Researcher: Which surface of glia maturation factor does this 76-residue minibinder cover?

Target sequence: MSDSLVVCEVDPELKEKLRKFRFRKETDNAAIIMKVDKDRQMVVLEEEFQNISPDELKMELPERQPRFVVYSYKYVHDDGRVSYPLCFIFSSPVGCKPEQQMMYAGSKNRLVQTAELTKVFEIRTTDDLTEAWLQEKLAFFR

Starting binder: PSREELIEELRSALRFFALAQREFPEQTNALIDELEAGGDVEAVLRAIDGKVEDFLDIKYIFEREFKLRVDQLYAQ

Backbone model:
């Protein structure tokens, strides 16, 4: 095992994508899905989406494999103000292999730090990812 | 899942946790060495905190997932 590394590094190309995503100026909902590449021992980009709703994003997540997501969501506040919070979502569905879950869990904090995000959420089934759920989580942050 | 699959998942969880148990002290000791050598104290301590947090997250998942498979085997 080259290296017995349990915690994966962030792929430099993904790091640059996350930086650009954080400073995007578009006003649509957008997402980046990321996965652990075990052979490279890195967290890598899997797929990017533009103009994607929470319900559509749910359909893009595997039901039995973990994934990391960064989601820019157009949020309308109670006073009518609009913001575009960046949400980190760790999808760790029930039934995933324990090794995968542990590898993702050990790699999450470095990825969150690299993405410079503070809104971090976990779901244990892809069905949890709904607009209502996301709005409830974001209401906590006002 | 079959009995055989559940057993293999228990073994896989044990193997991965053994790797984590080997790597965590090795990597953390390297950071402690930096502290002893006069490194940036705050930066090194934050790195140590990060290693501890990573290991505790792995341990939590190990305990949860191992117990789940044991319970599933009881149900068979």
């Amino acid at each position: 095992m080259s290296d017995s590394l349990v915690v994966c590094e962030v792929d430099p190309e993904l790091k640059e994508k996350l930086r650009k995503f954080r400073f995007r100026k578009e006003t649509d909902n957008a997402a980046i899905i990321m996965k652990v590449d075990k052979d490279r021992q890195m967290v890598v980009l899997e797929e990017e989406f533009q103009n994607i709703s929470p319900d559509e994003l749910k359909m893009e997540l595997p039901e039995r494999q973990p994934r990391f997501v960064v989601y820019s969501y157009k949020y309308v506040h109670d006073d009518g103000r609009v913001s575009y919070p960046l949400c980190f979502i760790f999808s760790s569905p029930v039934g995933c292999k324990p090794e995968q879950q542990m590898m993702y869990a050990g790699s999450k904090n470095r990825l969150v730090q690299t993405a410079e995000l503070t809104k971090v959420f976990e779901i244990r089934t892809t069905d949890d990812l709904t607009e209502a759920w996301l709005q409830e989580k974001l209401a906590f942050f006002r | 899942p079959s009995r055989e699959e559940l057993i293999e998942e228990l073994r896989s969880a044990l193997r991965f946790f053994a790797l984590a148990q080997r790597e965590f002290p090795e990597q953390t000791n390297a950071l402690i060495d930096e502290l002893e050598a006069g490194g940036d104290v705050e930066a090194v301590l934050r790195a140590i905190d990060g290693k501890v947090e990573d290991f505790l997250d792995i341990k939590y998942i190990f305990e949860r997932e191992f117990k789940l498979r044991v319970d599933q085997l009881y149900a068979q």

Modeller: Two binder helices lie across the target's helical stretch from Pro98 to Asn109 and its N-terminal loop around Val6. All structures and changes in binding here are predictions, with no measurement behind them.

Researcher: With the starting binder as the current lead, how does tryptophan in place of its Glu65 fare?

Modeller: It probably underperforms by a wide margin. Glu65 rests against target Pro98, hydrogen-bonds to Gln101 and pairs with Arg124. The mutant has no reliable pose, perhaps because a bulky, neutral ring cannot reproduce that polar network.

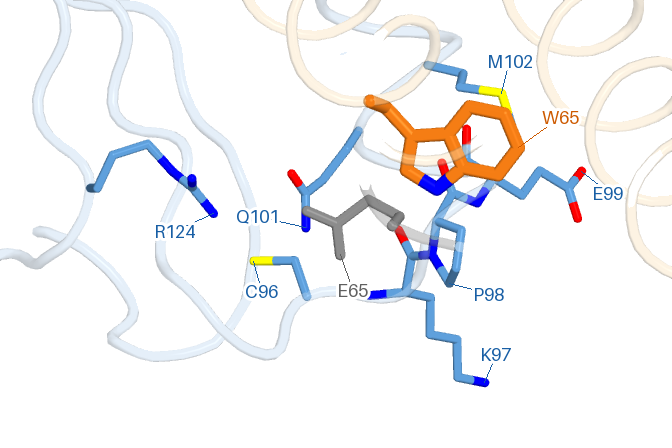
Tryptophan (orange) in place of Glu65 (gray), overlaid on the earlier pose, with target residues including Pro98, Gln101 and Arg124 in blue. Here and below, any dashes link polar atoms that lie close in one sampled model; the text follows the consensus of the predictions, so the two can differ.

Researcher: Describe binding with leucine in place of Glu23.

Modeller: It is predicted to be far weaker. Glu23 hydrogen-bonds to the backbone of target Leu5 and Val6, which leucine's side chain cannot do. No convincing complex emerges.

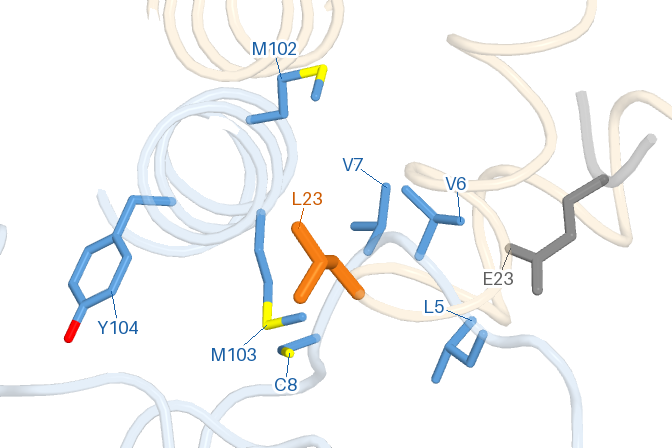
Leucine in place of Glu23, overlaid on the earlier pose near target Leu5, Val6 and Val7.

Researcher: True or false: asparagine in place of Ala13 weakens predicted binding.

Modeller: True, greatly. Ala13 sits against target Pro98, where a larger, polar side chain may not fit, though the mutant's placement is uncertain.

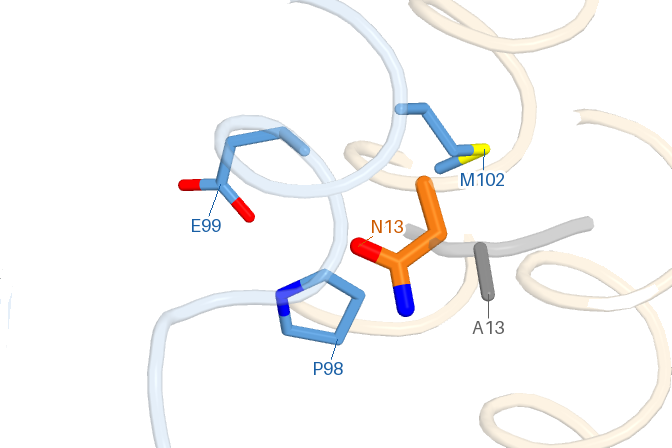
Asparagine in place of Ala13, near target Pro98, Glu99 and Met102.

Researcher: Evaluate phenylalanine in place of Glu23.

Modeller: It probably falls far below the current lead, and its pose is unresolved. Like leucine, phenylalanine offers hydrophobic surface to target Leu5 and Val6 but forfeits the hydrogen bonds to their backbone.

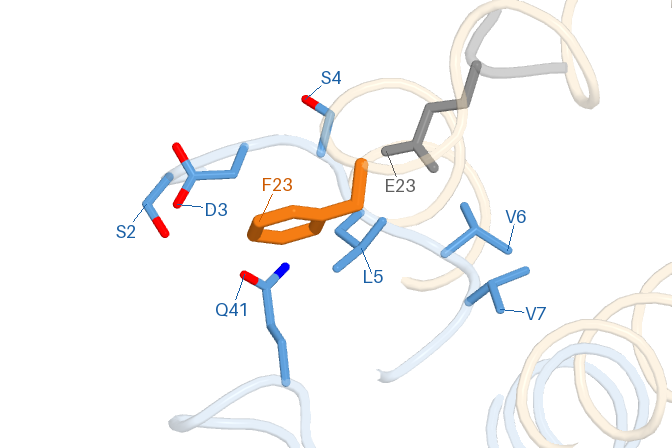
Phenylalanine in place of Glu23, overlaid on the earlier pose near target Ser4, Leu5 and Val6.

Researcher: How does a mutant bind with phenylalanine in place of Ile58 and methionine in place of Arg64?

Modeller: Much more weakly, by prediction, with no dependable pose. Ile58 fits against target Met102 and Gly106, where a ring may be crowded. Methionine removes a positive charge near target Arg124, but also Arg64's hydrogen bond to Gln101. Either mutation could be responsible.

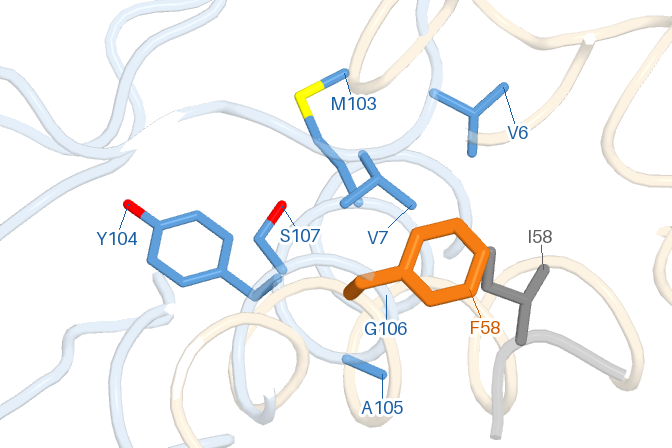
Phenylalanine in place of Ile58, overlaid on the earlier pose near target Ala105 and Gly106.

Researcher: True or false: histidine in place of Glu53, with phenylalanine in place of Ile58, loosens predicted binding.

Modeller: True, by a lot, and the geometry is unsettled. Glu53 only grazes target Asn109, so suspicion falls on the recurring phenylalanine, although neither mutant isolates it.

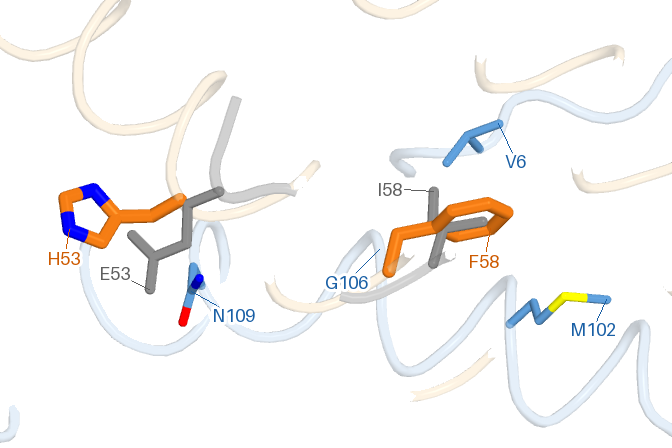
Phenylalanine in place of Ile58 and histidine in place of Glu53, near target Met102, Gly106 and Asn109.

Researcher: Assess lysine in place of both Glu53 and Glu65.

Modeller: It probably does far worse. There is no trustworthy pose to inspect, but reversing the charge at binder position 65 could turn attraction to target Arg124 into repulsion.

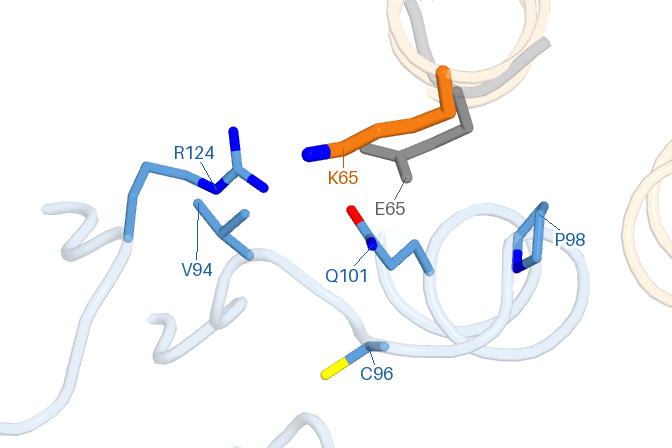
Lysine in place of Glu65, overlaid on the earlier pose near target Pro98, Gln101 and Arg124.

Researcher: Describe binding with proline in place of Glu23 and arginine in place of Ile61.

Modeller: It is expected to be far weaker, with no clear docking. Proline may disturb the binder's first helix, while arginine brings charge to where Ile61 meets target Gln101 and Met102.

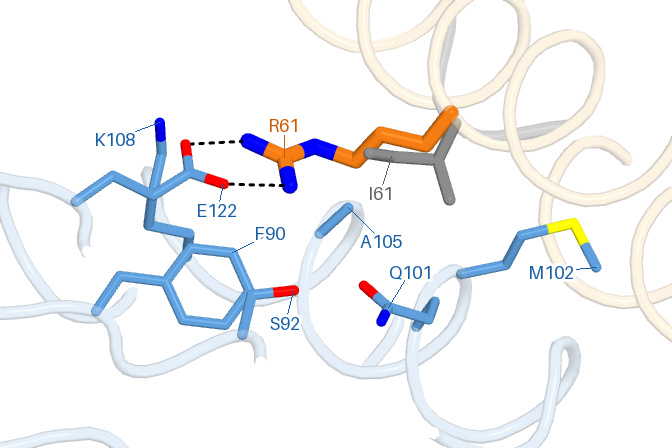
Arginine in place of Ile61, near target Gln101, Met102 and Ala105.

Researcher: True or false: aspartate in place of Glu9 lowers predicted affinity.

Modeller: False; it is modelled to bind more tightly and becomes the current lead. The shorter acid keeps contact with target Pro98 and adds a salt bridge to Lys97, plausibly explaining the gain. Elsewhere, binder Asp57 pairs with target Lys108, while binder Arg64 and Glu65 lose their hydrogen bonds to target Gln101.

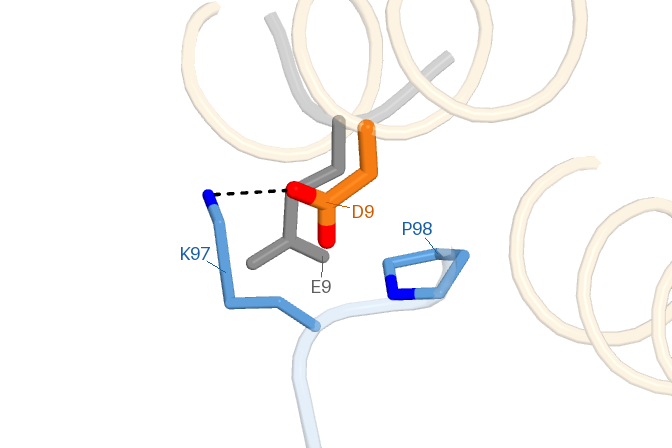
Aspartate in place of Glu9, beside target Lys97 and Pro98.

Researcher: Evaluate threonine in place of Phe16 with lysine in place of Glu23.

Modeller: It probably outperforms the current lead, so both mutations carry forward. The smaller Thr16 loses target Val6 but keeps Glu99, Met102 and Met103. Lys23 touches target Val7, giving up glutamate's hydrogen bonds to that loop. The binder shifts, bringing its Leu19 against target Gln41 and Met103. That rearrangement may offset the lost bonds, but neither mutation can be credited alone.

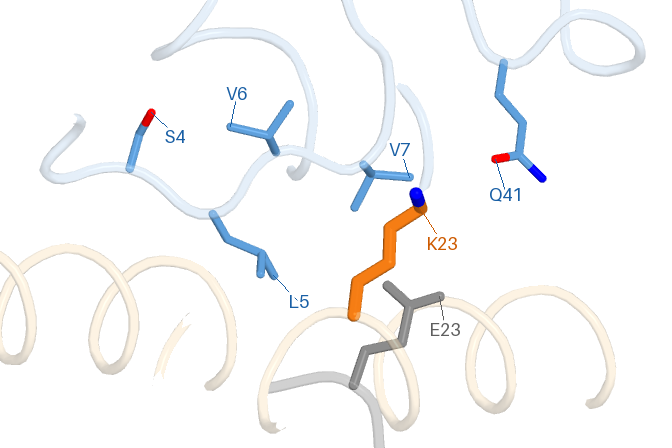
Lysine in place of Glu23, near target Val6, Val7 and Gln41.

Researcher: What happens to binding with phenylalanine in place of Gln27 and arginine in place of Gly50?

Modeller: Computed binding is far weaker. Gln27 hydrogen-bonds to the backbone of target Val6, whereas phenylalanine finds no lasting contact. Binder position 50 merely goes from brushing target Asp3 to brushing Gln113 as the pose moves.

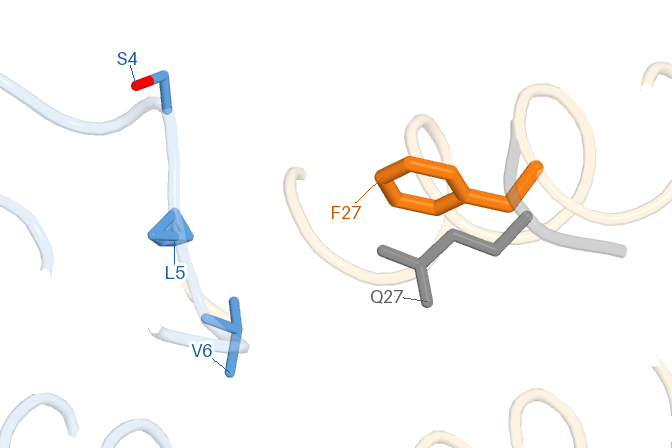
Phenylalanine in place of Gln27, with target Ser4, Leu5 and Val6.

Researcher: True or false: valine in place of Gln27, with histidine in place of Glu65, weakens modelled binding.

Modeller: True, severely, leaving no credible pose. In the current lead, these positions hydrogen-bond to the target's Val6 backbone and Gln101 respectively. Valine cannot make the first bond, and histidine may be poorly shaped for the second.

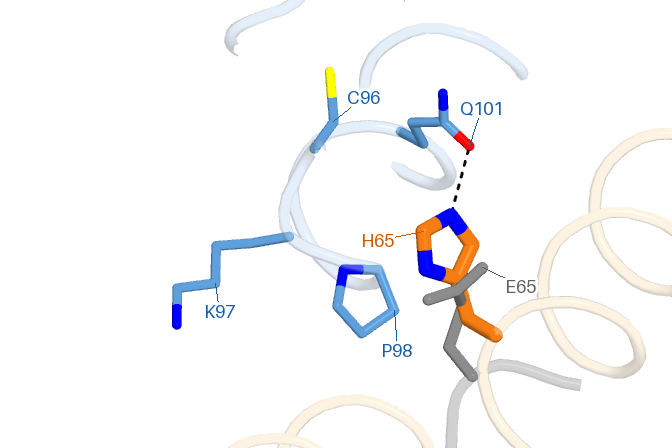
Histidine in place of Glu65, near target Pro98 and Gln101.

Researcher: Assess serine in place of Asp54 with glutamate in place of Phe55.

Modeller: It probably underperforms badly, and its placement is doubtful. Asp54 hydrogen-bonds to target Asn109 and the Leu5 backbone, while binder Phe55 lies against that leucine. Serine may be too short to span both partners, and glutamate puts charge at a hydrophobic contact.

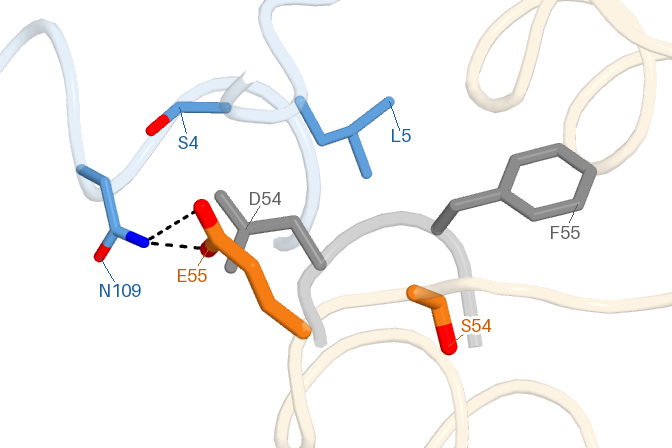
Serine in place of Asp54 and glutamate in place of Phe55, near target Ser4, Leu5 and Asn109.

Researcher: Describe binding with glutamate in place of Arg46 and threonine in place of Glu65.

Modeller: It is predicted to be much weaker. Threonine still touches target Pro98 but no longer reaches Gln101. Binder position 46 loses only a glancing contact with target Asp3, though binder Ala47 leaves that aspartate too. The missing hydrogen bond seems the likelier cause.

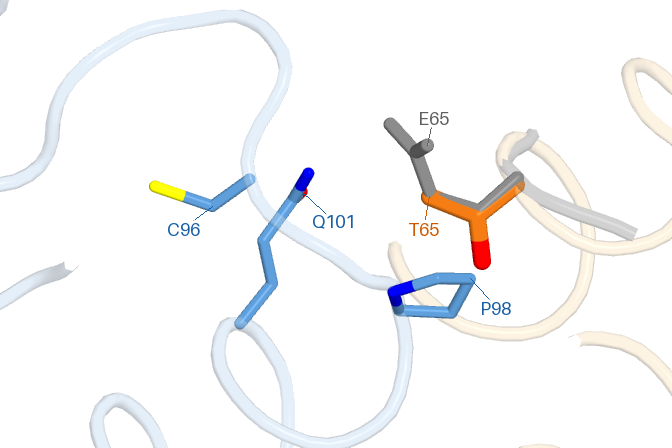
Threonine in place of Glu65, with target Cys96, Pro98 and Gln101.

Researcher: True or false: glutamate in place of Leu31, with tyrosine in place of Lys51, reduces predicted affinity.

Modeller: True, it is expected to bind less tightly. Tyrosine loses Lys51's hydrogen bond to the backbone of target Ser4, and the binder shifts. Neither residue at binder position 31 holds a target contact, so contacts cannot explain any effect there.

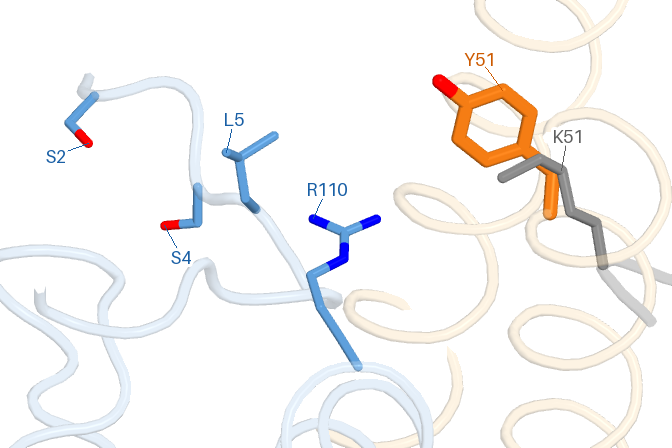
Tyrosine in place of Lys51, with target Ser4, Leu5 and Arg110.

Researcher: Evaluate glutamate in place of Lys23 together with glutamate in place of Tyr60.

Modeller: It probably outperforms the current lead, and both mutations stay. Where lysine only touches target Val7, the restored Glu23 lies against Leu5 and Val6 and hydrogen-bonds to the backbone of Val6 and Val7, a natural role for a carboxylate. Binder position 60 has no steady target contact before or after. The pose shifts, pairing binder Glu53 with target Lys108. The contacts point to Glu23, but the mutations are not separated.

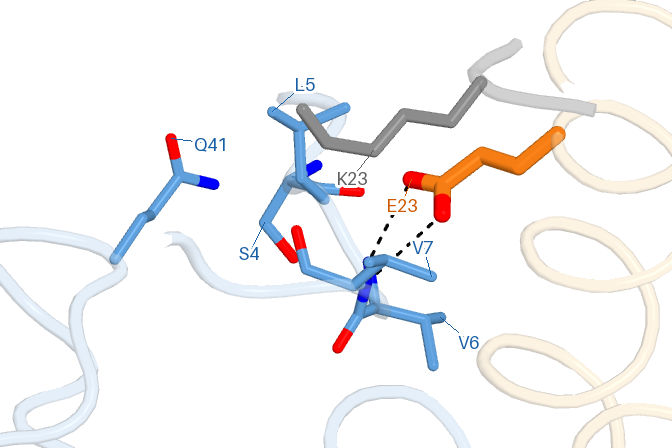
Glutamate in place of Lys23, near target Leu5, Val6 and Val7.

Researcher: Which design ranks best overall?

Modeller: That one, predicted to bind far better than the start, from which it differs by Asp9, Thr16 and Glu60.

Its sequence: PSREELIEDLRSALRTFALAQREFPEQTNALIDELEAGGDVEAVLRAIDGKVEDFLDIKEIFEREFKLRVDQLYAQ

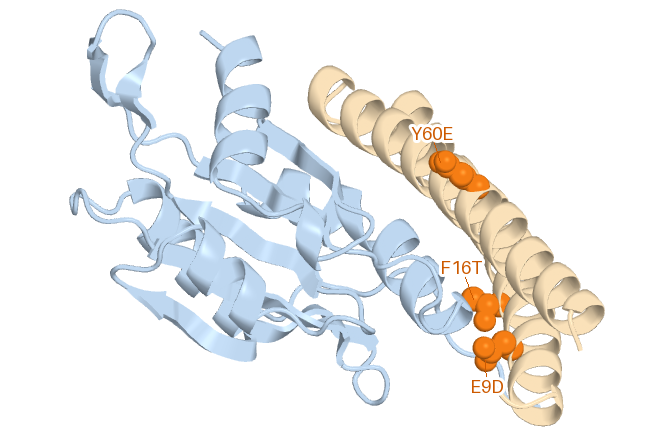
The final complex, target pale blue and binder pale orange, with side chains that differ from the start as orange spheres.

Researcher: What does this target want from a binder?

Modeller: The predictions favor a compact hydrophobic center: binder Ala13 against target Pro98, and binder Thr16, Ile58, Ile61 and Phe62 around target Met102. Around it they favor acids on the binder: Asp9 for target Lys97, Glu53 and Asp57 for target Lys108, Asp54 for target Asn109, Glu65 for target Gln101, and Glu23 for the backbone of the target's N-terminal loop.

On the binder, they disfavor asparagine at 13, hydrophobic residues at 23 and every mutant that replaces Glu65. Lysine at 23 appears workable alongside Thr16 in a shifted pose. Phenylalanine at 58, arginine at 61 and replacing Gln27, Lys51, Asp54 or Phe55 also look unfavorable, though that evidence comes only from paired mutations.